Researcher: The target is an N-acetyltransferase domain-containing protein.

Target sequence: MKVGIKVTNNNEHNVEIREAVGSDAKTIIDFYQMVGGETDFLSFGKGEFKRDVIEYKKEIEQTRSQSNSIMILALIQHEIVGIATIHSSQRERSKHSGTLGIVIAKAFAGKGIGKTLMNELLGWASTNGITRKINLATREDNAHAIKLYKQLGFEQEGVIRKETFMNGRYYDTIMMGLFL

Starting minibinder: MLRVEVYDEDDPETILESFDLEDGGYKTIPDPLDPDSDYFFAFYAQVDEDGFWIVTVRRVPAERRASYSADNFR

Co-folded model of the target and the binder:
């Protein structure tokens, strides 16, 4: 999609929520590089998310071409403040099962943006004609996210033990799933 | 109220569509770069509990246009 959107108002904050396009590649890479340093709940730290911009543009465009995959952005004044994704296999036996990822910039946490992005993903998945199950993974001590996921209907399906080492401690990863 | 402007990313100084949305406002447009596209764009504006204006834009398959409405965003 080569269509750009600009949203303005005179004196009010606004949040734009839209699907990512290939031209967002650099800005998305920069966002992931920044957020990796803001929290210890991601699988990567600051600057550890590395992609070639040209190749990442192709990945975004490939995601847009898949009826069972999506990347959506939350933007304030053209700056990315959150990203939410569902990535799914194109194989017939597994295309019904997608994997959800979501990241919100720390400065914008607690402003309802994360909940809005989750609702957008779940609504999209429920109506895309293919997706029947959504999976996610979260660290065991991410209590606020786990509470939200359970409220949305996700149930624990498993644990990957000691998957993350941080601050001198090992953490388990909780695997959760939601049937649509 | 929000002003939405739609433009070609290759020519951002030319506005292809412009419209305003109020809280709960809904609008669809065909793809302004390809009106025979298999998709249309749907826009929904809302104000959340914290006073943020949120505009959600979806690319929707054209066959869904007759049944698509603001309710799809709620």

Modeller: Every structure and outcome here is a computed prediction, and none comes from an experiment.

Researcher: What happens when the binder takes W53D and R59K?

Modeller: The variant is far less likely to bind, by the model, and has no reliable pose. In the parent sequence, Trp53 lies in the binder's fifth strand, packing against target Asn14 and pairing backbones with target Val15. Aspartate probably suits that strand and its packing poorly. Arg59, near target Arg64, also changes, so the effects cannot be separated.

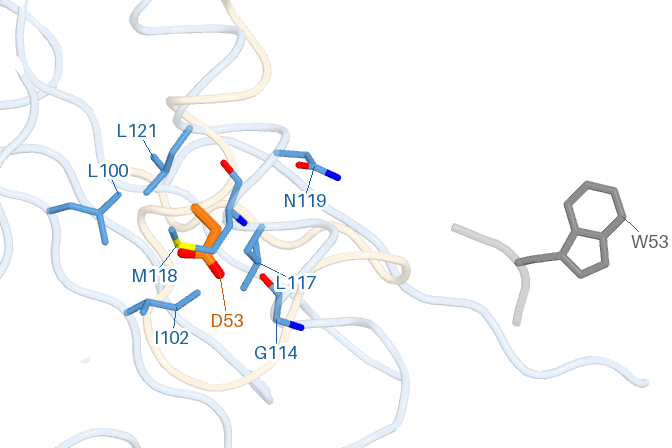
W53D, with the variant overlaid on the earlier pose near target Leu100, Ile102 and Leu117; old side chains are gray, new ones orange and target residues blue. Throughout, dashed lines are the polar contacts of just the one model drawn; a bond that most other predictions lack is treated as absent in the text.

Researcher: What about R3I, in the first strand?

Modeller: Predicted binding is essentially unchanged, so the parent sequence stays. Arg3 hydrogen-bonds to target Thr8 from backbone to backbone, and isoleucine does the same, which likely explains the tolerance.

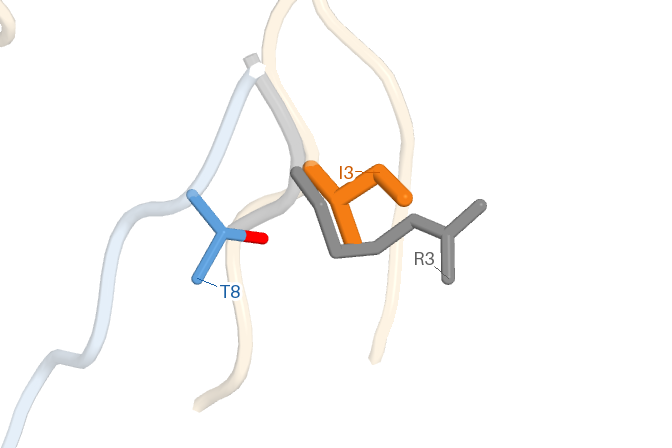
R3I beside target Thr8.

Researcher: And P32T with R58K?

Modeller: That pair underperforms in silico and yields no trustworthy pose. In the parent sequence, the loop residue Pro32 rests on target Val3, and Arg58 forms a salt bridge with Glu120 in a target helix. Threonine may loosen the loop, or lysine may bridge less well than arginine's broad charged group.

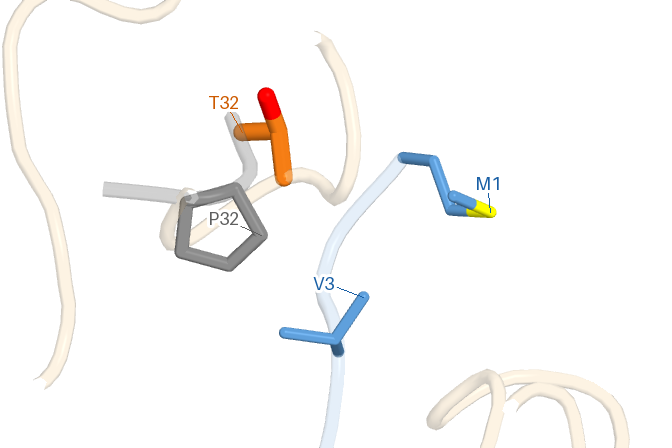
P32T near target Met1 and Val3.

Researcher: How do L2K and I54M fare?

Modeller: They are expected to enhance affinity, and this variant becomes the parent sequence. Leu2 packed against target Val7 and Asn9. Lys2 hydrogen-bonds to the target's Asn9 backbone and to Asn14, also packing on the latter, so a long side chain with a polar tip seems suited here. Position 54 trades target Ile17 and Thr116 for Val15, and binder Arg3 and Glu5 gain packing on target Thr8. This variant alone cannot divide the credit.

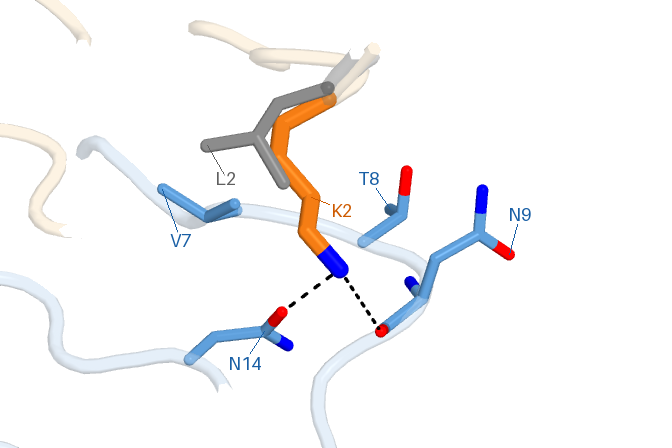
L2K with target Val7, Thr8, Asn9 and Asn14.

Researcher: Suppose R3I is now combined with F41L.

Modeller: Binding is predicted to diminish. Ile3 keeps the backbone pairing with target Thr8 but loses the extra contact Arg3 makes there in this parent sequence. In the fourth strand, Phe41 covered target Met1, Val3 and Ile5, whereas the smaller leucine reaches only Met1. Either loss could matter.

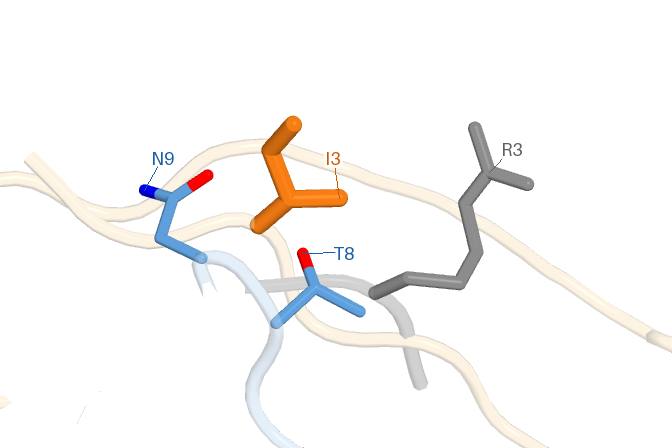
R3I beside target Thr8 and Asn9.

Researcher: What do V4N and R59E do?

Modeller: They perform on a par with the parent sequence in silico and are not kept. Position 4 only grazes the target with either side chain. Arg59 forms a salt bridge with target Glu19 and hydrogen-bonds to the backbone of target Arg64, despite their like charges. Glu59 gives these up for a salt bridge with that arginine.

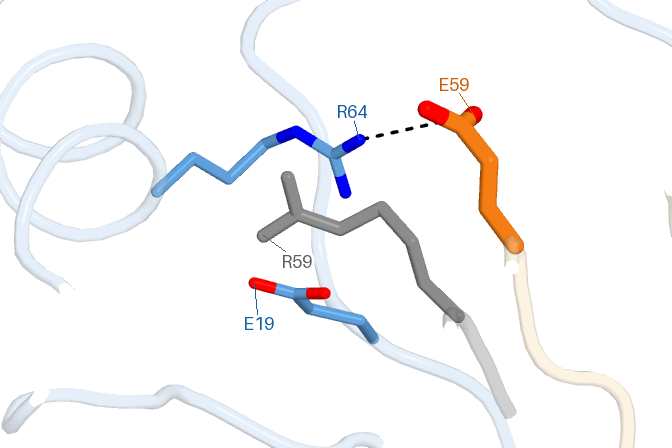
R59E with target Glu19 and Arg64.

Researcher: What is the prediction for E5A with E9K?

Modeller: Affinity is expected to fall. Ala5 still pairs with the backbone of target Lys6 but loses the packing on target Thr8. In the loop, Lys9 keeps the backbone bond to target Lys2 and adds one to target Met1, yet brings positive charge near target Arg18. Binder Arg59 also loses its bridge to target Glu19. Repulsion and lost contacts are both plausible causes.

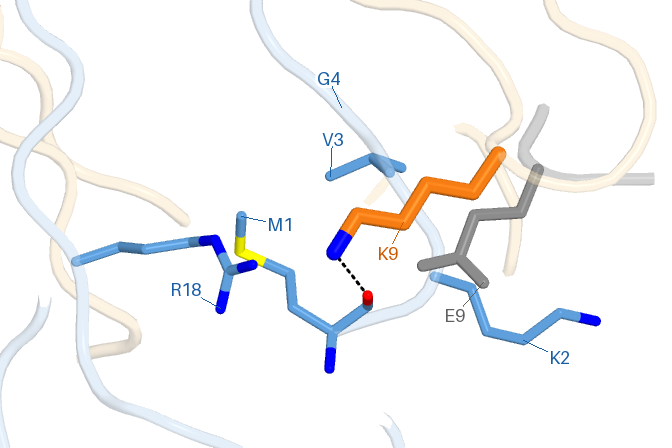
E9K near target Met1, Lys2 and Arg18, with the old binder overlaid on the new pose.

Researcher: And R59E by itself?

Modeller: It underperforms in silico. Glu59 again bridges to target Arg64, but apparently that does not repay losing the bridge to target Glu19 and the backbone hydrogen bond. Removing a like-charge pairing need not help when the residue has other partners. The contacts do not explain why it breaks even alongside V4N.

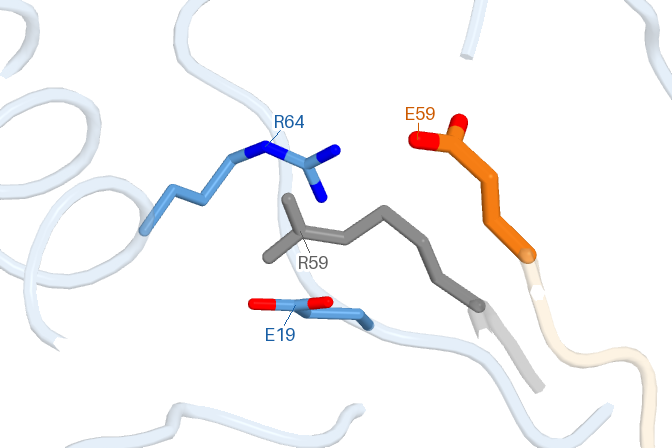
R59E with target Glu19 and Arg64.

Researcher: What about M54I with V55L, in the fifth strand?

Modeller: This variant is more likely to bind, by the model, and becomes the parent sequence. The restored Ile54 packs on target Val15, as methionine did. Leu55 keeps the backbone bonds to target Val15 and Ile17, while packing on target Val7 passes from Val55 to binder Trp53. The hydrophobic side chains may fit together better, though the contacts show no clear cause.

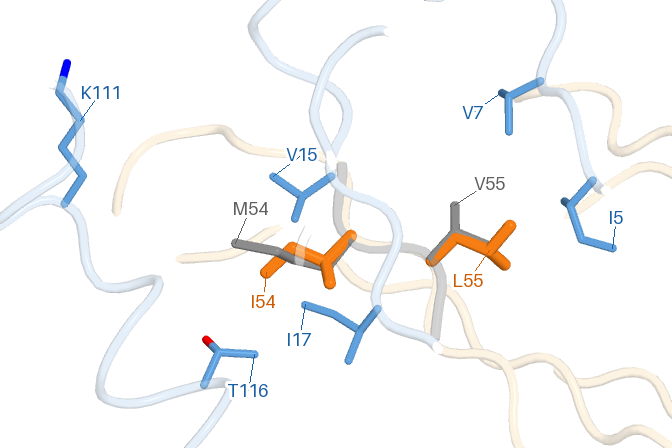
V55L and M54I near target Val7, Val15, Ile17 and Thr116.

Researcher: How does D10E with F41L compare?

Modeller: Expected affinity is about the same, and neither mutation is retained. The loop residue Asp10 has no steady target contact, and glutamate merely brushes target Met1. Leu41 loses most of phenylalanine's contact with target Val3, which suggests that this packing is dispensable here.

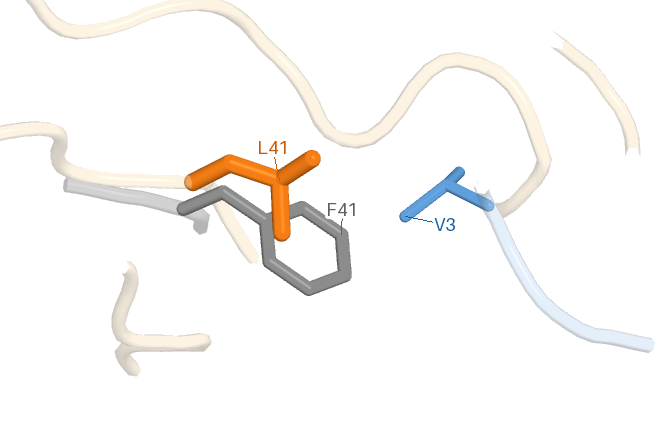
F41L beside target Val3.

Researcher: And the loop mutation L33K?

Modeller: It is predicted to boost binding and joins the parent sequence. Leu33 packed on target Met1, Lys2 and Val3, while lysine touches only Val3, and binder Phe41 loses its Val3 contact. The contacts therefore do not explain the gain. Possibly lysine suits a partly exposed loop, packing with its carbon chain while its charge stays in water.

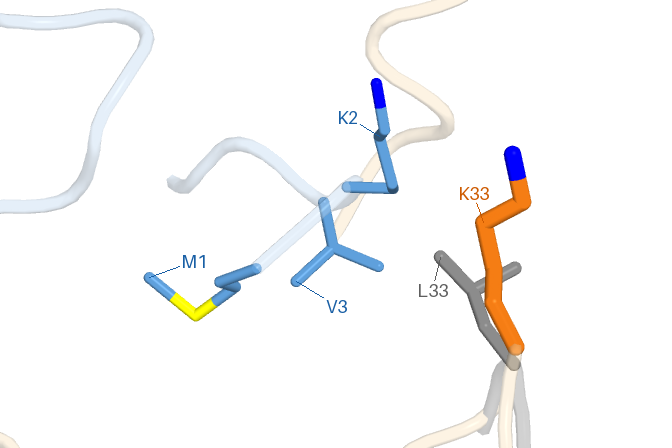
L33K near target Met1, Lys2 and Val3.

Researcher: What does E5D do?

Modeller: It is expected to reduce affinity. In this parent sequence, Glu5 packs against target Lys6 and forms a salt bridge with it, while Asp5 keeps only the backbone bond. The charge is the same, so the shorter reach is the likely problem.

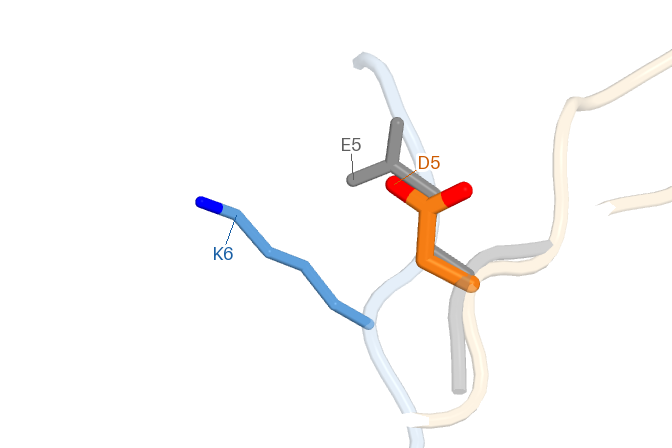
E5D beside target Lys6.

Researcher: How about F41W with V57A?

Modeller: The variant underperforms by a wide margin in silico. Trp41 packs on target Val3 and Ile5, where Phe41 touched Met1. Ala57 retains valine's contact with target Ile5 and its backbone bond to target Ile17. No obvious contact loss accounts for such a drop. Tryptophan may crowd the interface, or alanine may fill it poorly and weaken the strand.

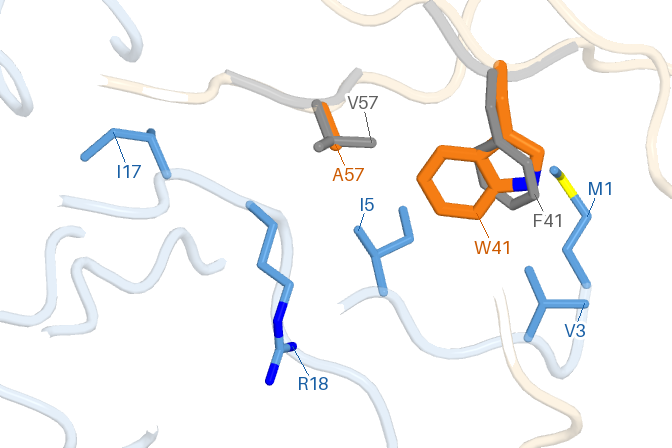
V57A and F41W near target Met1, Val3, Ile5 and Ile17.

Researcher: What if I54M is made on its own?

Modeller: Binding is predicted to diminish. Met54 adds target Ile17 and Thr116 to the Val15 contact, but binder Lys2 loses its hold on target Asn14. Branched isoleucine may steady the strand better. This hints that L2K drives the earlier gain with I54M, although the background differs.

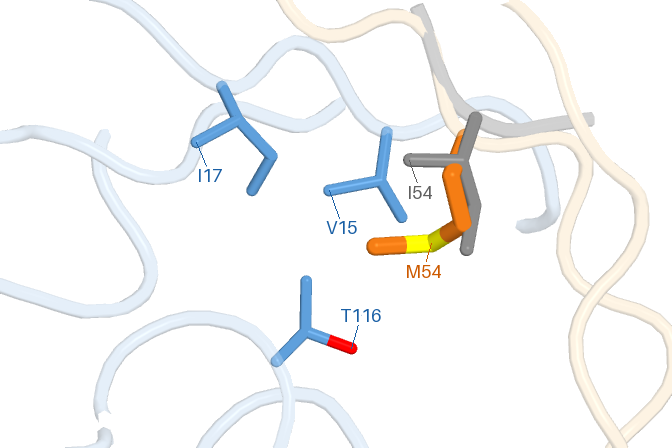
I54M with target Val15, Ile17 and Thr116.

Researcher: And K2R with T56N?

Modeller: Expected affinity drops sharply. Arg2 keeps lysine's contacts with target Val7 and Asn14 but loses the hydrogen bond to the target's Asn9 backbone. Asn56 still packs on target Ile17 and gains a hydrogen bond to target Glu120. The lost bond could contribute, as could asparagine being less suited to a strand than threonine.

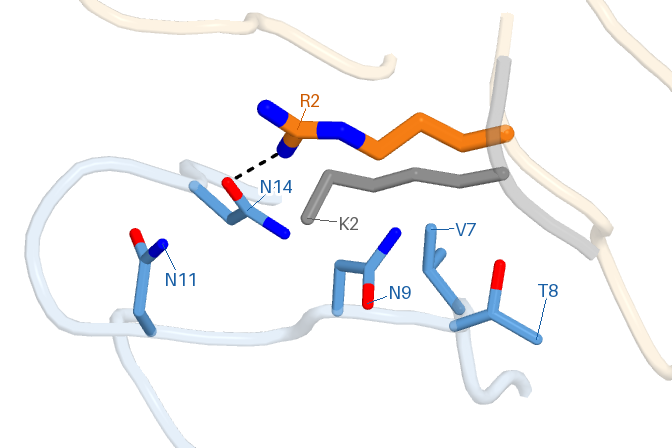
K2R near target Val7, Asn9 and Asn14.

Researcher: What happens with L16T and R58K?

Modeller: The variant is much less likely to bind, by the model, and its pose is uncertain. Leu16, in the second strand, hardly reaches target Val3 but may support the binder's fold. Arg58 supplies the salt bridge to target Glu120. Both variants carrying R58K lack a dependable pose, which casts suspicion on it, though neither isolates it.

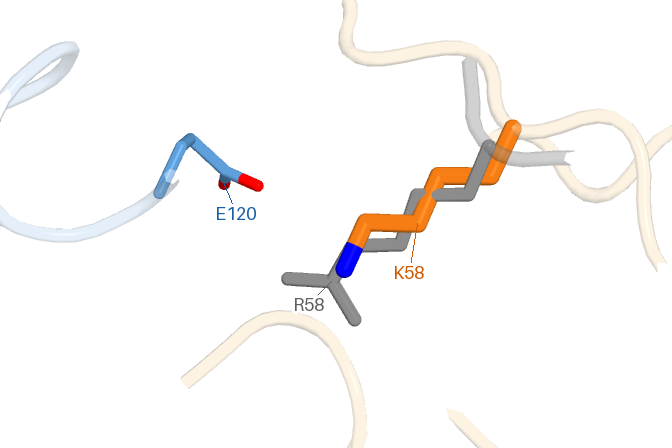
R58K near target Glu120.

Researcher: What about E9M?

Modeller: Predicted binding holds level, so Glu9 stays. Methionine keeps the backbone bond to target Lys2 and the packing on target Lys2 and Val3, and extends to Gly4. A negative charge appears unnecessary here.

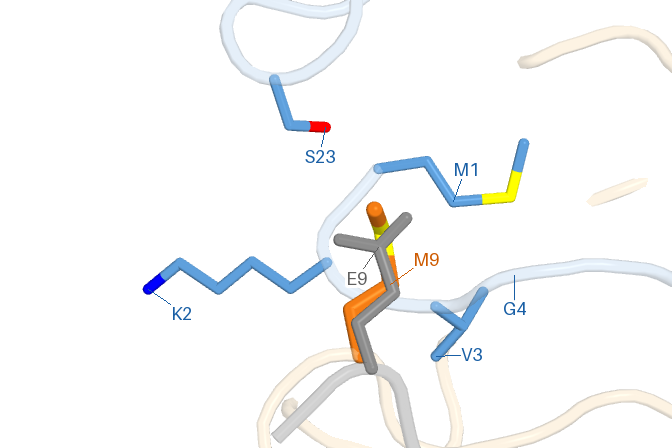
E9M near target Lys2, Val3 and Gly4.

Researcher: And V4L with E5Q?

Modeller: Together they underperform in silico. Leu4, like valine, only skims the target. Gln5 retains the backbone bond and packing with target Lys6 and also touches target Thr8, but has no charge for the salt bridge. That loss would agree with E5D, although V4L may contribute.

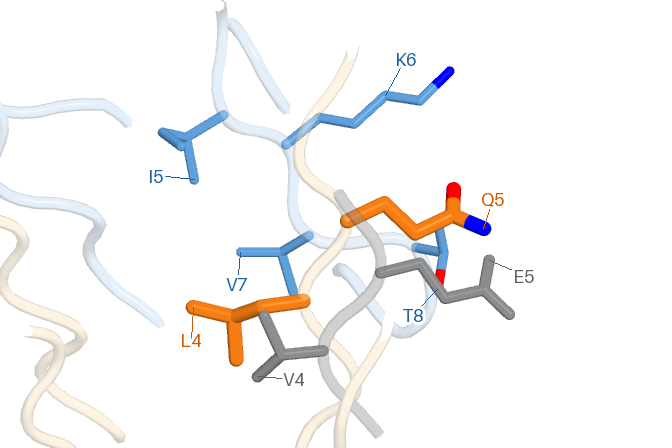
E5Q and V4L with target Ile5, Lys6, Val7 and Thr8.

Researcher: Which design comes out best overall?

Modeller: The one carrying L2K, L33K and V55L. It far outperforms the starting binder in silico, and its interface is predicted with confidence.

Final sequence: MKRVEVYDEDDPETILESFDLEDGGYKTIPDPKDPDSDYFFAFYAQVDEDGFWILTVRRVPAERRASYSADNFR

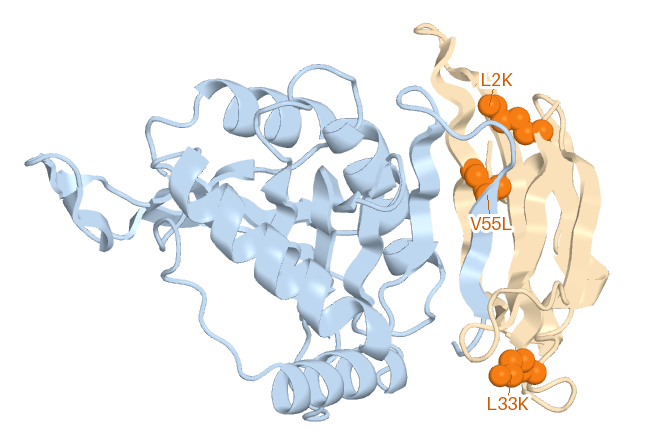
The final complex, with the target pale blue, the binder pale orange and side chains that differ from the start as orange spheres.

Researcher: So what does this target want from a binder?

Modeller: The predictions favor backbone pairing along two target strands. Binder positions 3, 5, 7 and 9 follow the target from Thr8 to Lys2, while 53, 55 and 57 follow it from His13 to Ile17. Hydrophobic side chains accompany that pairing: binder Tyr7, Phe43 and Val57 meet target Ile5, Phe52 and Ile54 meet target Val15, and Trp53 meets target Val7. Leucine at 55 is favored together with isoleucine at 54.

Around this core, they favor lysine at 2 for the target's Asn9 backbone and Asn14, glutamate at 5 for target Lys6, and arginines at 58 and 59 for target Glu120 and Glu19. Lysine is preferred to leucine at 33, and position 9 tolerates methionine.

They argue against shortening Glu5, and against R59E or I54M alone. W53D, R58K, K2R, T56N, F41W and V57A also warrant caution, though each appears only in a pair. Neither keeping a residue's charge nor adding contacts is enough to preserve predicted affinity.